Client: A phenylalanine near the tail of my target, the acyl-CoA thioesterase FadM from Chitinophagaceae, lies against several side chains of a 64-residue minibinder.

Target: MSRVKLHIPADLPFYTQIPVRIEDINYGGHLGHDALVSILQEARLHFLQKLDCSELDACGTGLIMGYLSVVYLQEGHYGDQLRIGIGVSEIQRSTVELCYAVSVTRSGNHVPLAEAITGLVCFDYARRKVQAVPSTLRNRLQPYLIAGNQSKLDFS

Starting binder: GYNYVLIVPSEDGDPSKFVIVVYDEDDGKLYFYVYNGDDVTVYEYTPDEDDTLSDLIDEALEKL

Computed backbone of the complex, before any changes:
């Protein structure tokens, strides 16, 4: 059986918690795929706040999504308190790549729910142009860099 | 069913232009849903072991 893997490390340098709310539940009774994307954005905002940054102002640059890659592992449920780990998998010339591990503890058992990668492009809103990752932002991200090949897909 | 989704917005900032890529676990293929306003075009792609995330992103952008 073919499944996609993103190869996210088990231990990540930043964690936050976000509850699954009733509006996040799809018609089938589970956490919706679209709702998970919104939850990842909220977790990203928590991470950026740790760096005194926002998506509109990250050390003088805006951040826009260049891509979002998600692997869904198990279903989320109403009442879950999601534990979301974030790390910086790569810093390119104009893009910061973040990886995410989403899990929950149920009856003392660790349950991985999803893994994700986003590419965040540094963007100058005033000039409407992509720009290089500012050196200040690059320096603030360094403590959160993780090792490994985070961009590799596996279609086994 | 599918367990993988990739979303790639257009580089020109038009919110009506984007690609959603899904992996179909039953046939082992990727399907690129290319949105341009109300229009959607679907492309089928069989991945190989050397494909990277960057390759898929580039392929999606070429279809926009």

Consultant: That is target Phe155. Nearby, the binder's first strand pairs with the target strand running from Leu68 to Tyr72. Every structure and effect here comes from computational prediction, not measurement. Each mutant is built on, and compared with, the best design so far, the incumbent.

Client: Binder Ile7 rests on target Leu68 and shares a backbone hydrogen bond with it. Would I7N tighten or loosen the grip?

Consultant: Loosen it greatly, in the prediction. No reliable bound arrangement emerges. Asparagine probably makes a poor neighbour for a nonpolar leucine.

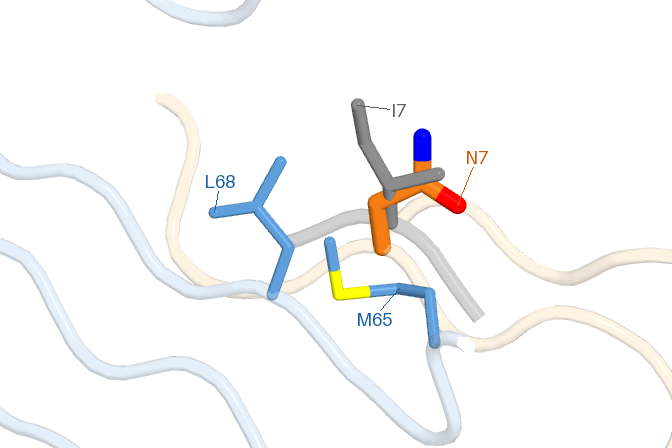
I7N beside target Met65 and Leu68, with the old side chain gray, the new one orange and target residues blue. Throughout, dashed lines are the polar contacts of just the one model drawn; the text follows the consensus of the predictions, so the two can differ.

Client: Binder Tyr4 touches target Val4, Ser69, Val70, Val71 and Leu153, and hydrogen-bonds to that serine. What does Y4N do to affinity?

Consultant: It sharply reduces predicted affinity and leaves the binder's placement uncertain. A small amide presumably cannot cover what the ring does.

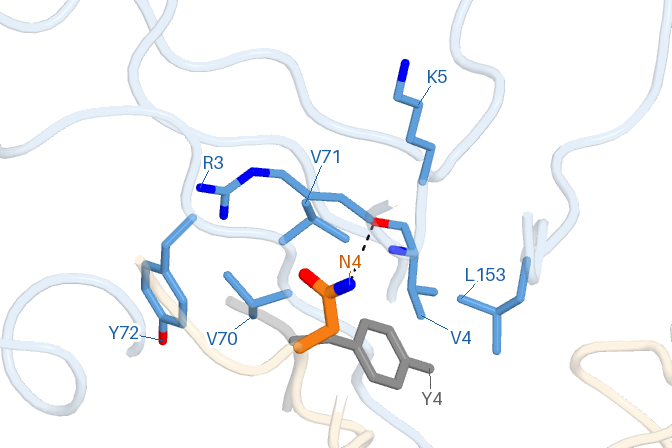
Y4N with target Val4, Val70, Val71 and Leu153.

Client: Binder Asp51, in a loop, grazes target Leu153 and Phe155. My colleague thinks D51S binds more poorly. Is that true?

Consultant: No, computed binding is comparable. Serine settles against target Phe155 without evident benefit, so the starting design stays.

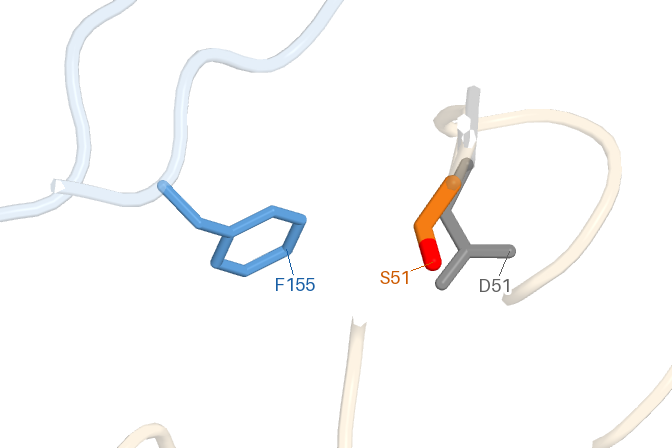
D51S beside target Phe155.

Client: Back at binder Tyr4, among the target's valines, would Y4D strengthen or weaken the hold?

Consultant: The modelled hold is far weaker, again with no trustworthy placement. Both small polar replacements fail, suggesting that this largely nonpolar patch needs the ring's bulk.

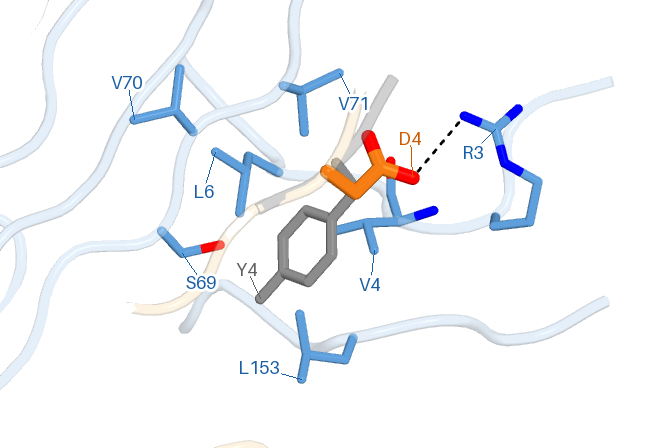
Y4D with target Val4, Ser69, Val70, Val71 and Leu153.

Client: Binder Asn3 touches target Arg3 and pairs backbones with Tyr72, while binder Glu25 forms a salt bridge to that arginine. How does N3D+E25S affect affinity?

Consultant: Predicted affinity falls. Asp3 keeps only the backbone bond, Ser25 just brushes target Met1, and binder Tyr23 leaves target Ser2. A looser hold on the target's N-terminus may be responsible, but neither substitution is isolated.

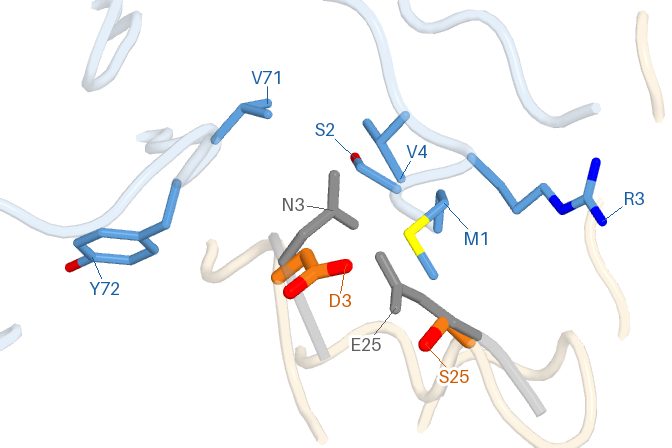
N3D+E25S near target Met1, Ser2, Arg3 and Tyr72.

Client: Binder Val5 pairs backbones with target Val70 and touches Tyr72. Binder Tyr23, on the second strand, meets target Ser2, Arg3, Val4 and Phe155, hydrogen-bonding to the serine. Is V5M+Y23F weaker, as my colleague suspects?

Consultant: No, it is predicted to bind more strongly and becomes the incumbent. Met5 and Phe23 keep those contacts, except the hydrogen bond to the serine. The hydroxyl seems dispensable, though the contacts do not explain the gain or show which substitution supplies it.

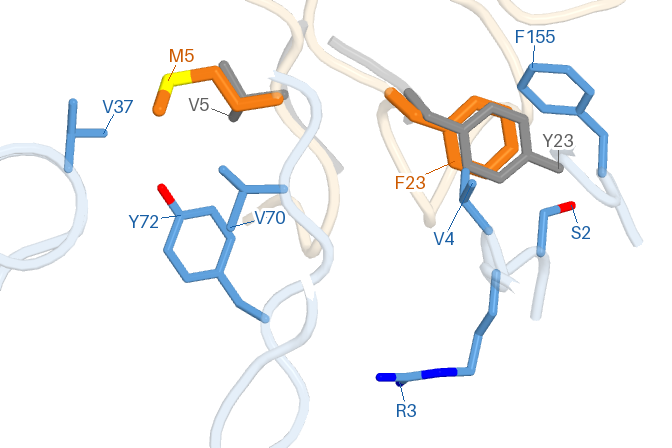
V5M+Y23F with target Ser2, Val4, Val70, Tyr72 and Phe155.

Client: Binder Phe23 now sits between the target's two ends. Binder Asp12 skims target Arg128, and Leu56 in the binder's helix leans on target Leu153. Would D12E+F23I+L56R tighten or loosen the grip?

Consultant: Loosen it severely, by the prediction, which finds no dependable complex. Losing the ring or putting a charge against leucine could each be costly.

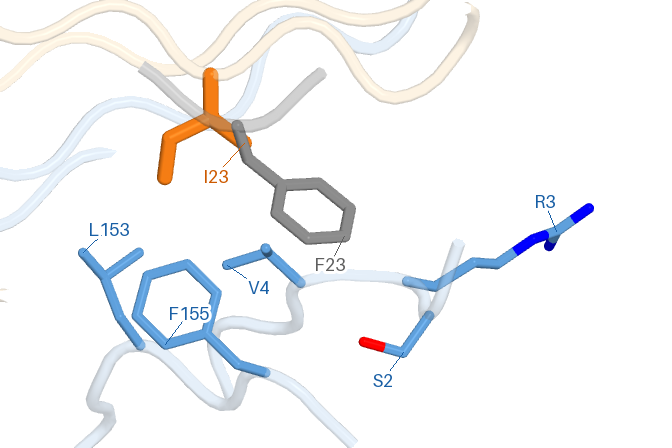
F23I with target Ser2, Arg3, Val4 and Phe155.

Client: Binder Met5 meets target Val70 and Tyr72, while binder Leu6 and Ile57 touch target Ser69 and Tyr67, respectively. What does M5I+L6T+I57V do to affinity?

Consultant: Computed affinity drops steeply. All three keep their partners, and Thr6 adds a hydrogen bond to target Ser69. However, binder Tyr2, Asn3 and Tyr4 lose hydrogen bonds to target His33, Val4 and Ser69, respectively, so the strand may sit less well.

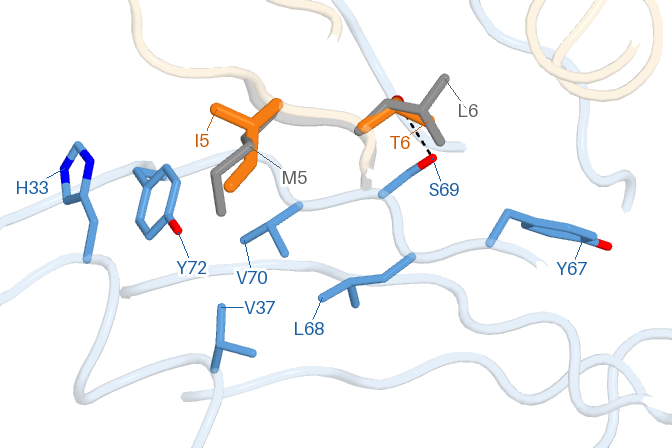
M5I+L6T with target His33, Ser69, Val70 and Tyr72.

Client: Binder Gly13, in a loop, has no lasting target contact. My colleague expects G13F to bind more poorly. Do you agree?

Consultant: No, modelled binding improves, and G13F is carried forward. The ring reaches target Ile64, Val121 and Phe123. Covering this hydrophobic patch probably outweighs binder Met5 slipping off target Tyr72.

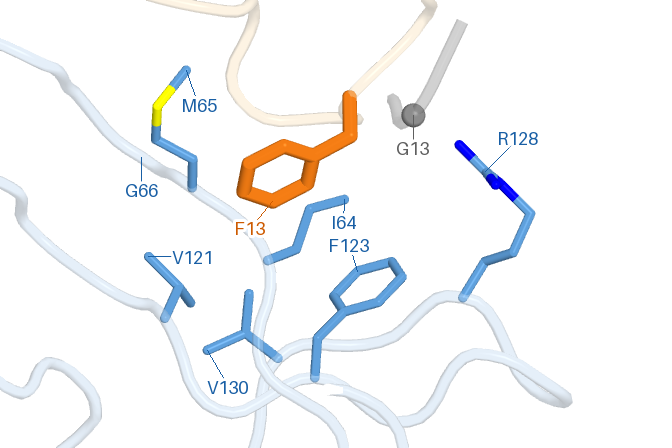
G13F with target Ile64, Val121 and Phe123.

Client: Binder Pro9, on the first strand, lies against target Gly66, while the binder's helical Glu59 and Leu61 make no consistent contact. Would P9N+E59M+L61H firm up or relax the grip?

Consultant: Firm it up, as computed, making this the incumbent. Asn9 hydrogen-bonds to the backbone of target Met65 and pairs backbones with Gly66. Unlike proline, it has a backbone NH, so it plausibly extends the strand pairing. Met59 and His61 stay off the interface, but their contribution cannot be excluded.

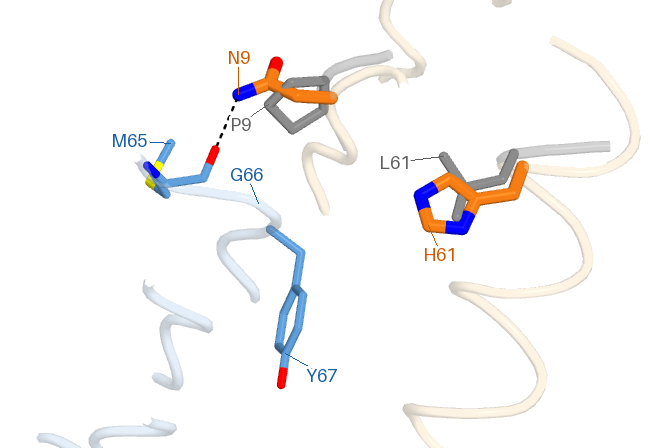
P9N+L61H with target Met65, Gly66 and Tyr67.

Client: Binder Asn3 now hydrogen-bonds to the backbones of target Val4 and Tyr72. What happens to affinity with N3H?

Consultant: Predicted affinity hardly moves, so Asn3 stays. Histidine keeps the Tyr72 pairing and swaps the Val4 bond for contact with target Arg3, apparently an even trade.

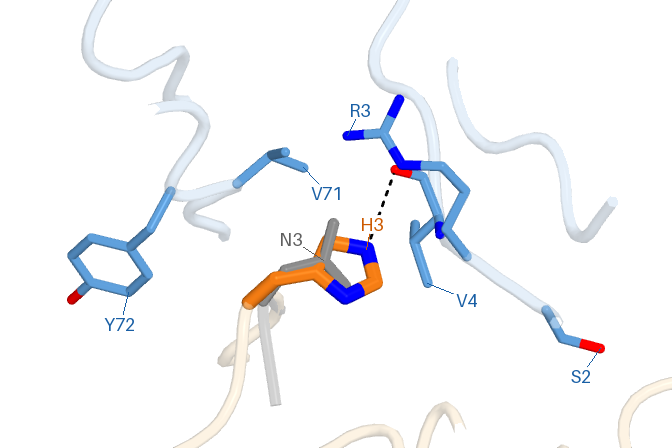
N3H with target Arg3, Val4 and Tyr72.

Client: Binder Phe13 covers its patch and target Gly66, and its backbone bonds to target Arg128. Binder Phe23 and third-strand Leu30 both touch target Phe155. Is my colleague right that F13H+F23H+L30I is weaker?

Consultant: Yes, according to the prediction. His13 retains only target Ile64 and Phe123. His23 keeps its contacts and hydrogen-bonds to target Ser2, while Ile30 still meets Phe155. Thinner coverage by the smaller, more polar His13 is one likely cause.

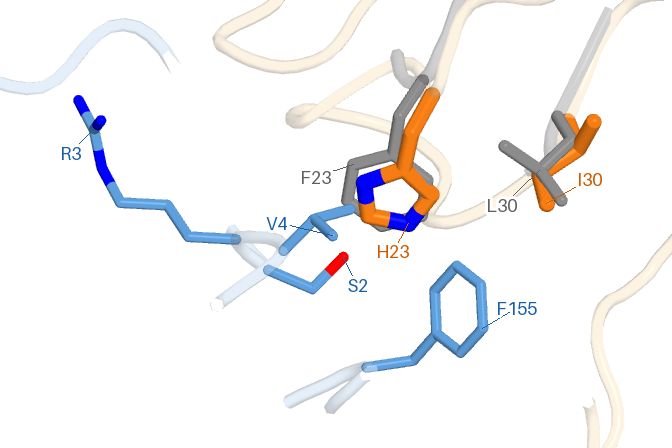
F23H+L30I with target Ser2, Arg3, Val4 and Phe155.

Client: Binder Glu25 now touches target Met1 and Ser2, pairing backbones with the latter. Binder Asn3 and Phe13 sit as before. Would N3M+F13Y+E25D tighten or loosen things?

Consultant: The expected grip is looser. Met3 touches target Ser2 and Tyr72 but lacks the Val4 bond. Tyr13 keeps the hydrophobic patch but loses target Gly66 and Arg128, and Asp25 shifts to target Arg3. Several small displacements may add up.

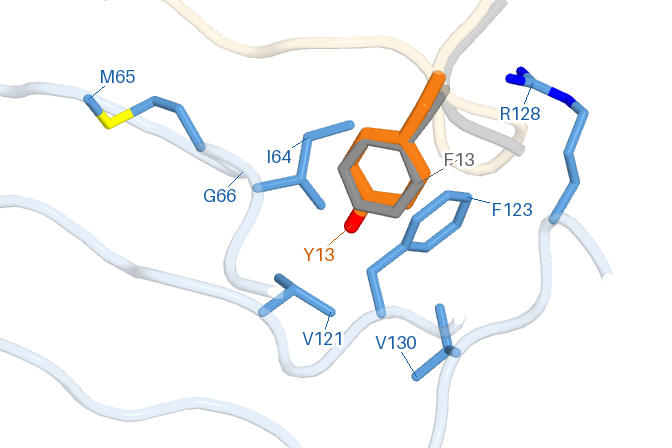
F13Y with target Ile64, Gly66, Val121, Phe123 and Arg128.

Client: With binder Phe13 on its patch and Leu30 against target Phe155, what does F13V+L30R do to affinity?

Consultant: It cuts modelled affinity heavily. Val13 reaches only target Ile64 and Phe123. Arg30 still touches Phe155, but binder Phe23 loses target Ser2 and Arg3, and binder Glu25 loses its backbone bond. Less bulk in one place and a new charge in another probably disturb both regions.

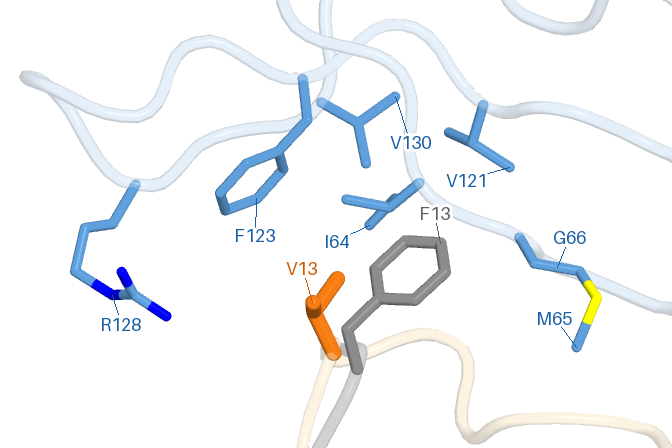
F13V with target Ile64, Val121 and Phe123.

Client: Binder Asp14 only brushes target Arg128, and binder Glu25 holds target Met1 and Ser2. Does D14G+E25L bind more poorly, as my colleague believes?

Consultant: Yes, computed binding is weaker. Gly14 has no stable contact, and Leu25 merely grazes target Met1 and Arg3. Releasing the N-terminus could explain it, as could a floppier loop with glycine.

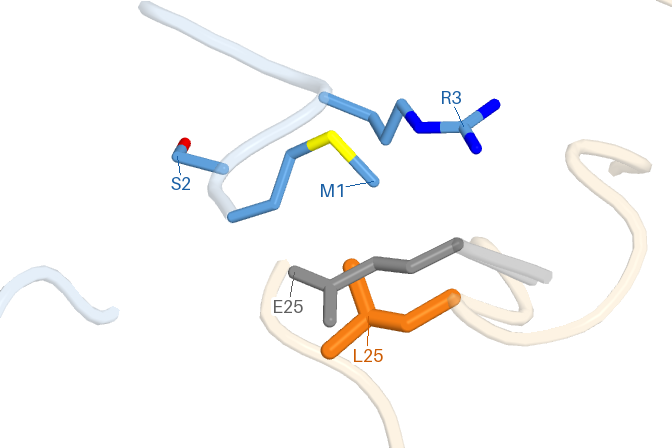
E25L with target Met1, Ser2 and Arg3.

Client: Binder Asp48, in a loop, scarcely reaches target Phe155. Would D48K tighten or loosen the grip?

Consultant: Neither, the prediction suggests, and the incumbent stands. Lysine is just as peripheral, which is probably why reversing the charge matters little.

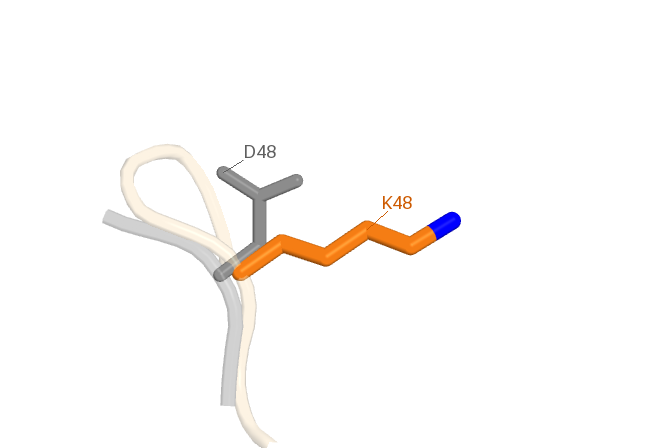
D48K, with no target residue close enough to draw.

Client: Binder Asn3 bonds to target Val4 and Tyr72, binder Phe23 spans the target's ends, and binder Leu30 meets target Phe155. How does affinity respond to N3D+F23L+L30K?

Consultant: It is predicted to fall. Asp3 gains a salt bridge to target Arg3 and Lys30 keeps Phe155, but Leu23 only skims target Val4. Binder Glu25 and Tyr4 also lose packing against target Ser2 and Ser69, respectively. The missing ring is a plausible cause, though not isolated.

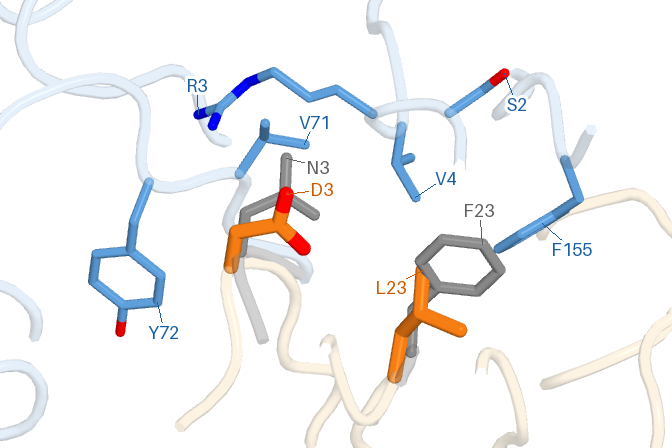
N3D+F23L with target Arg3, Val4, Tyr72 and Phe155.

Client: Returning to binder Asp48, at the fringe of target Phe155, my colleague thinks D48V weakens binding. Your opinion?

Consultant: Expected binding is comparable, so Asp48 remains. Valine also makes only glancing contact, seemingly too distant to gain from being nonpolar.

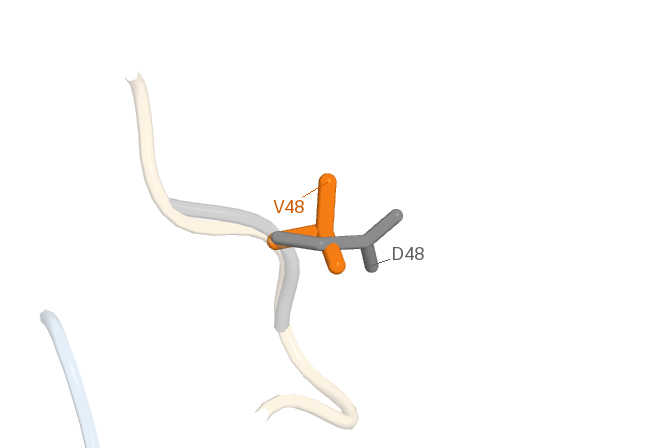
D48V, with no target residue near enough to show.

Client: Which design comes out best overall?

Consultant: The one carrying V5M+P9N+G13F+Y23F+E59M+L61H. It is predicted to bind far better than the start, with a confidently modelled interface.

Its sequence: GYNYMLIVNSEDFDPSKFVIVVFDEDDGKLYFYVYNGDDVTVYEYTPDEDDTLSDLIDMAHEKL

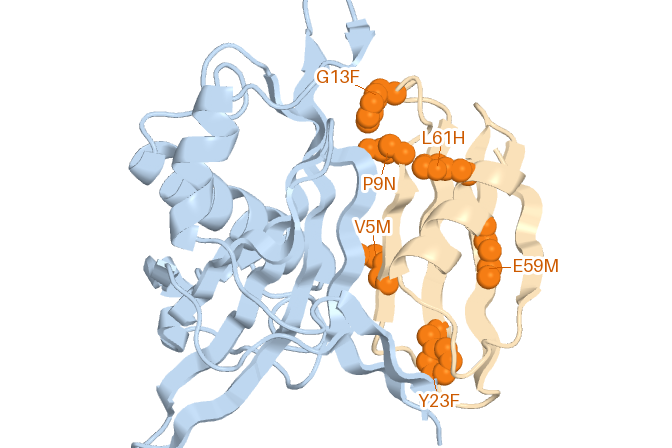
The whole final complex, with the target pale blue, the binder pale orange and side chains that differ from the start as orange spheres.

Client: What does this target want from a binder?

Consultant: The predictions favor a strand whose positions 3, 5, 7 and 9 pair with the backbones of target Tyr72, Val70, Leu68 and Gly66. Along it they favor tyrosine at 4, nonpolar isoleucine at 7 and, probably, a hydrogen-bond donor such as asparagine at 9. Phenylalanine at binder position 13, over target Ile64, Val121 and Phe123, is the one gain traced to a single substitution.

Less certainly, since the evidence comes from combined substitutions, they favor binder Phe23 between the target's ends, Glu25 beside its N-terminus and Leu30 against target Phe155. The best design also keeps nonpolar helix residues facing target Tyr67 and Leu153. Binder positions 48 and 51 tolerate the changes tried.

The predictions argue against small polar residues at 4 or 7 and, more tentatively, against replacing either phenylalanine or putting positive charge at 30 or 56. An added hydrogen bond or salt bridge does not ensure better predicted binding when neighbouring contacts are lost.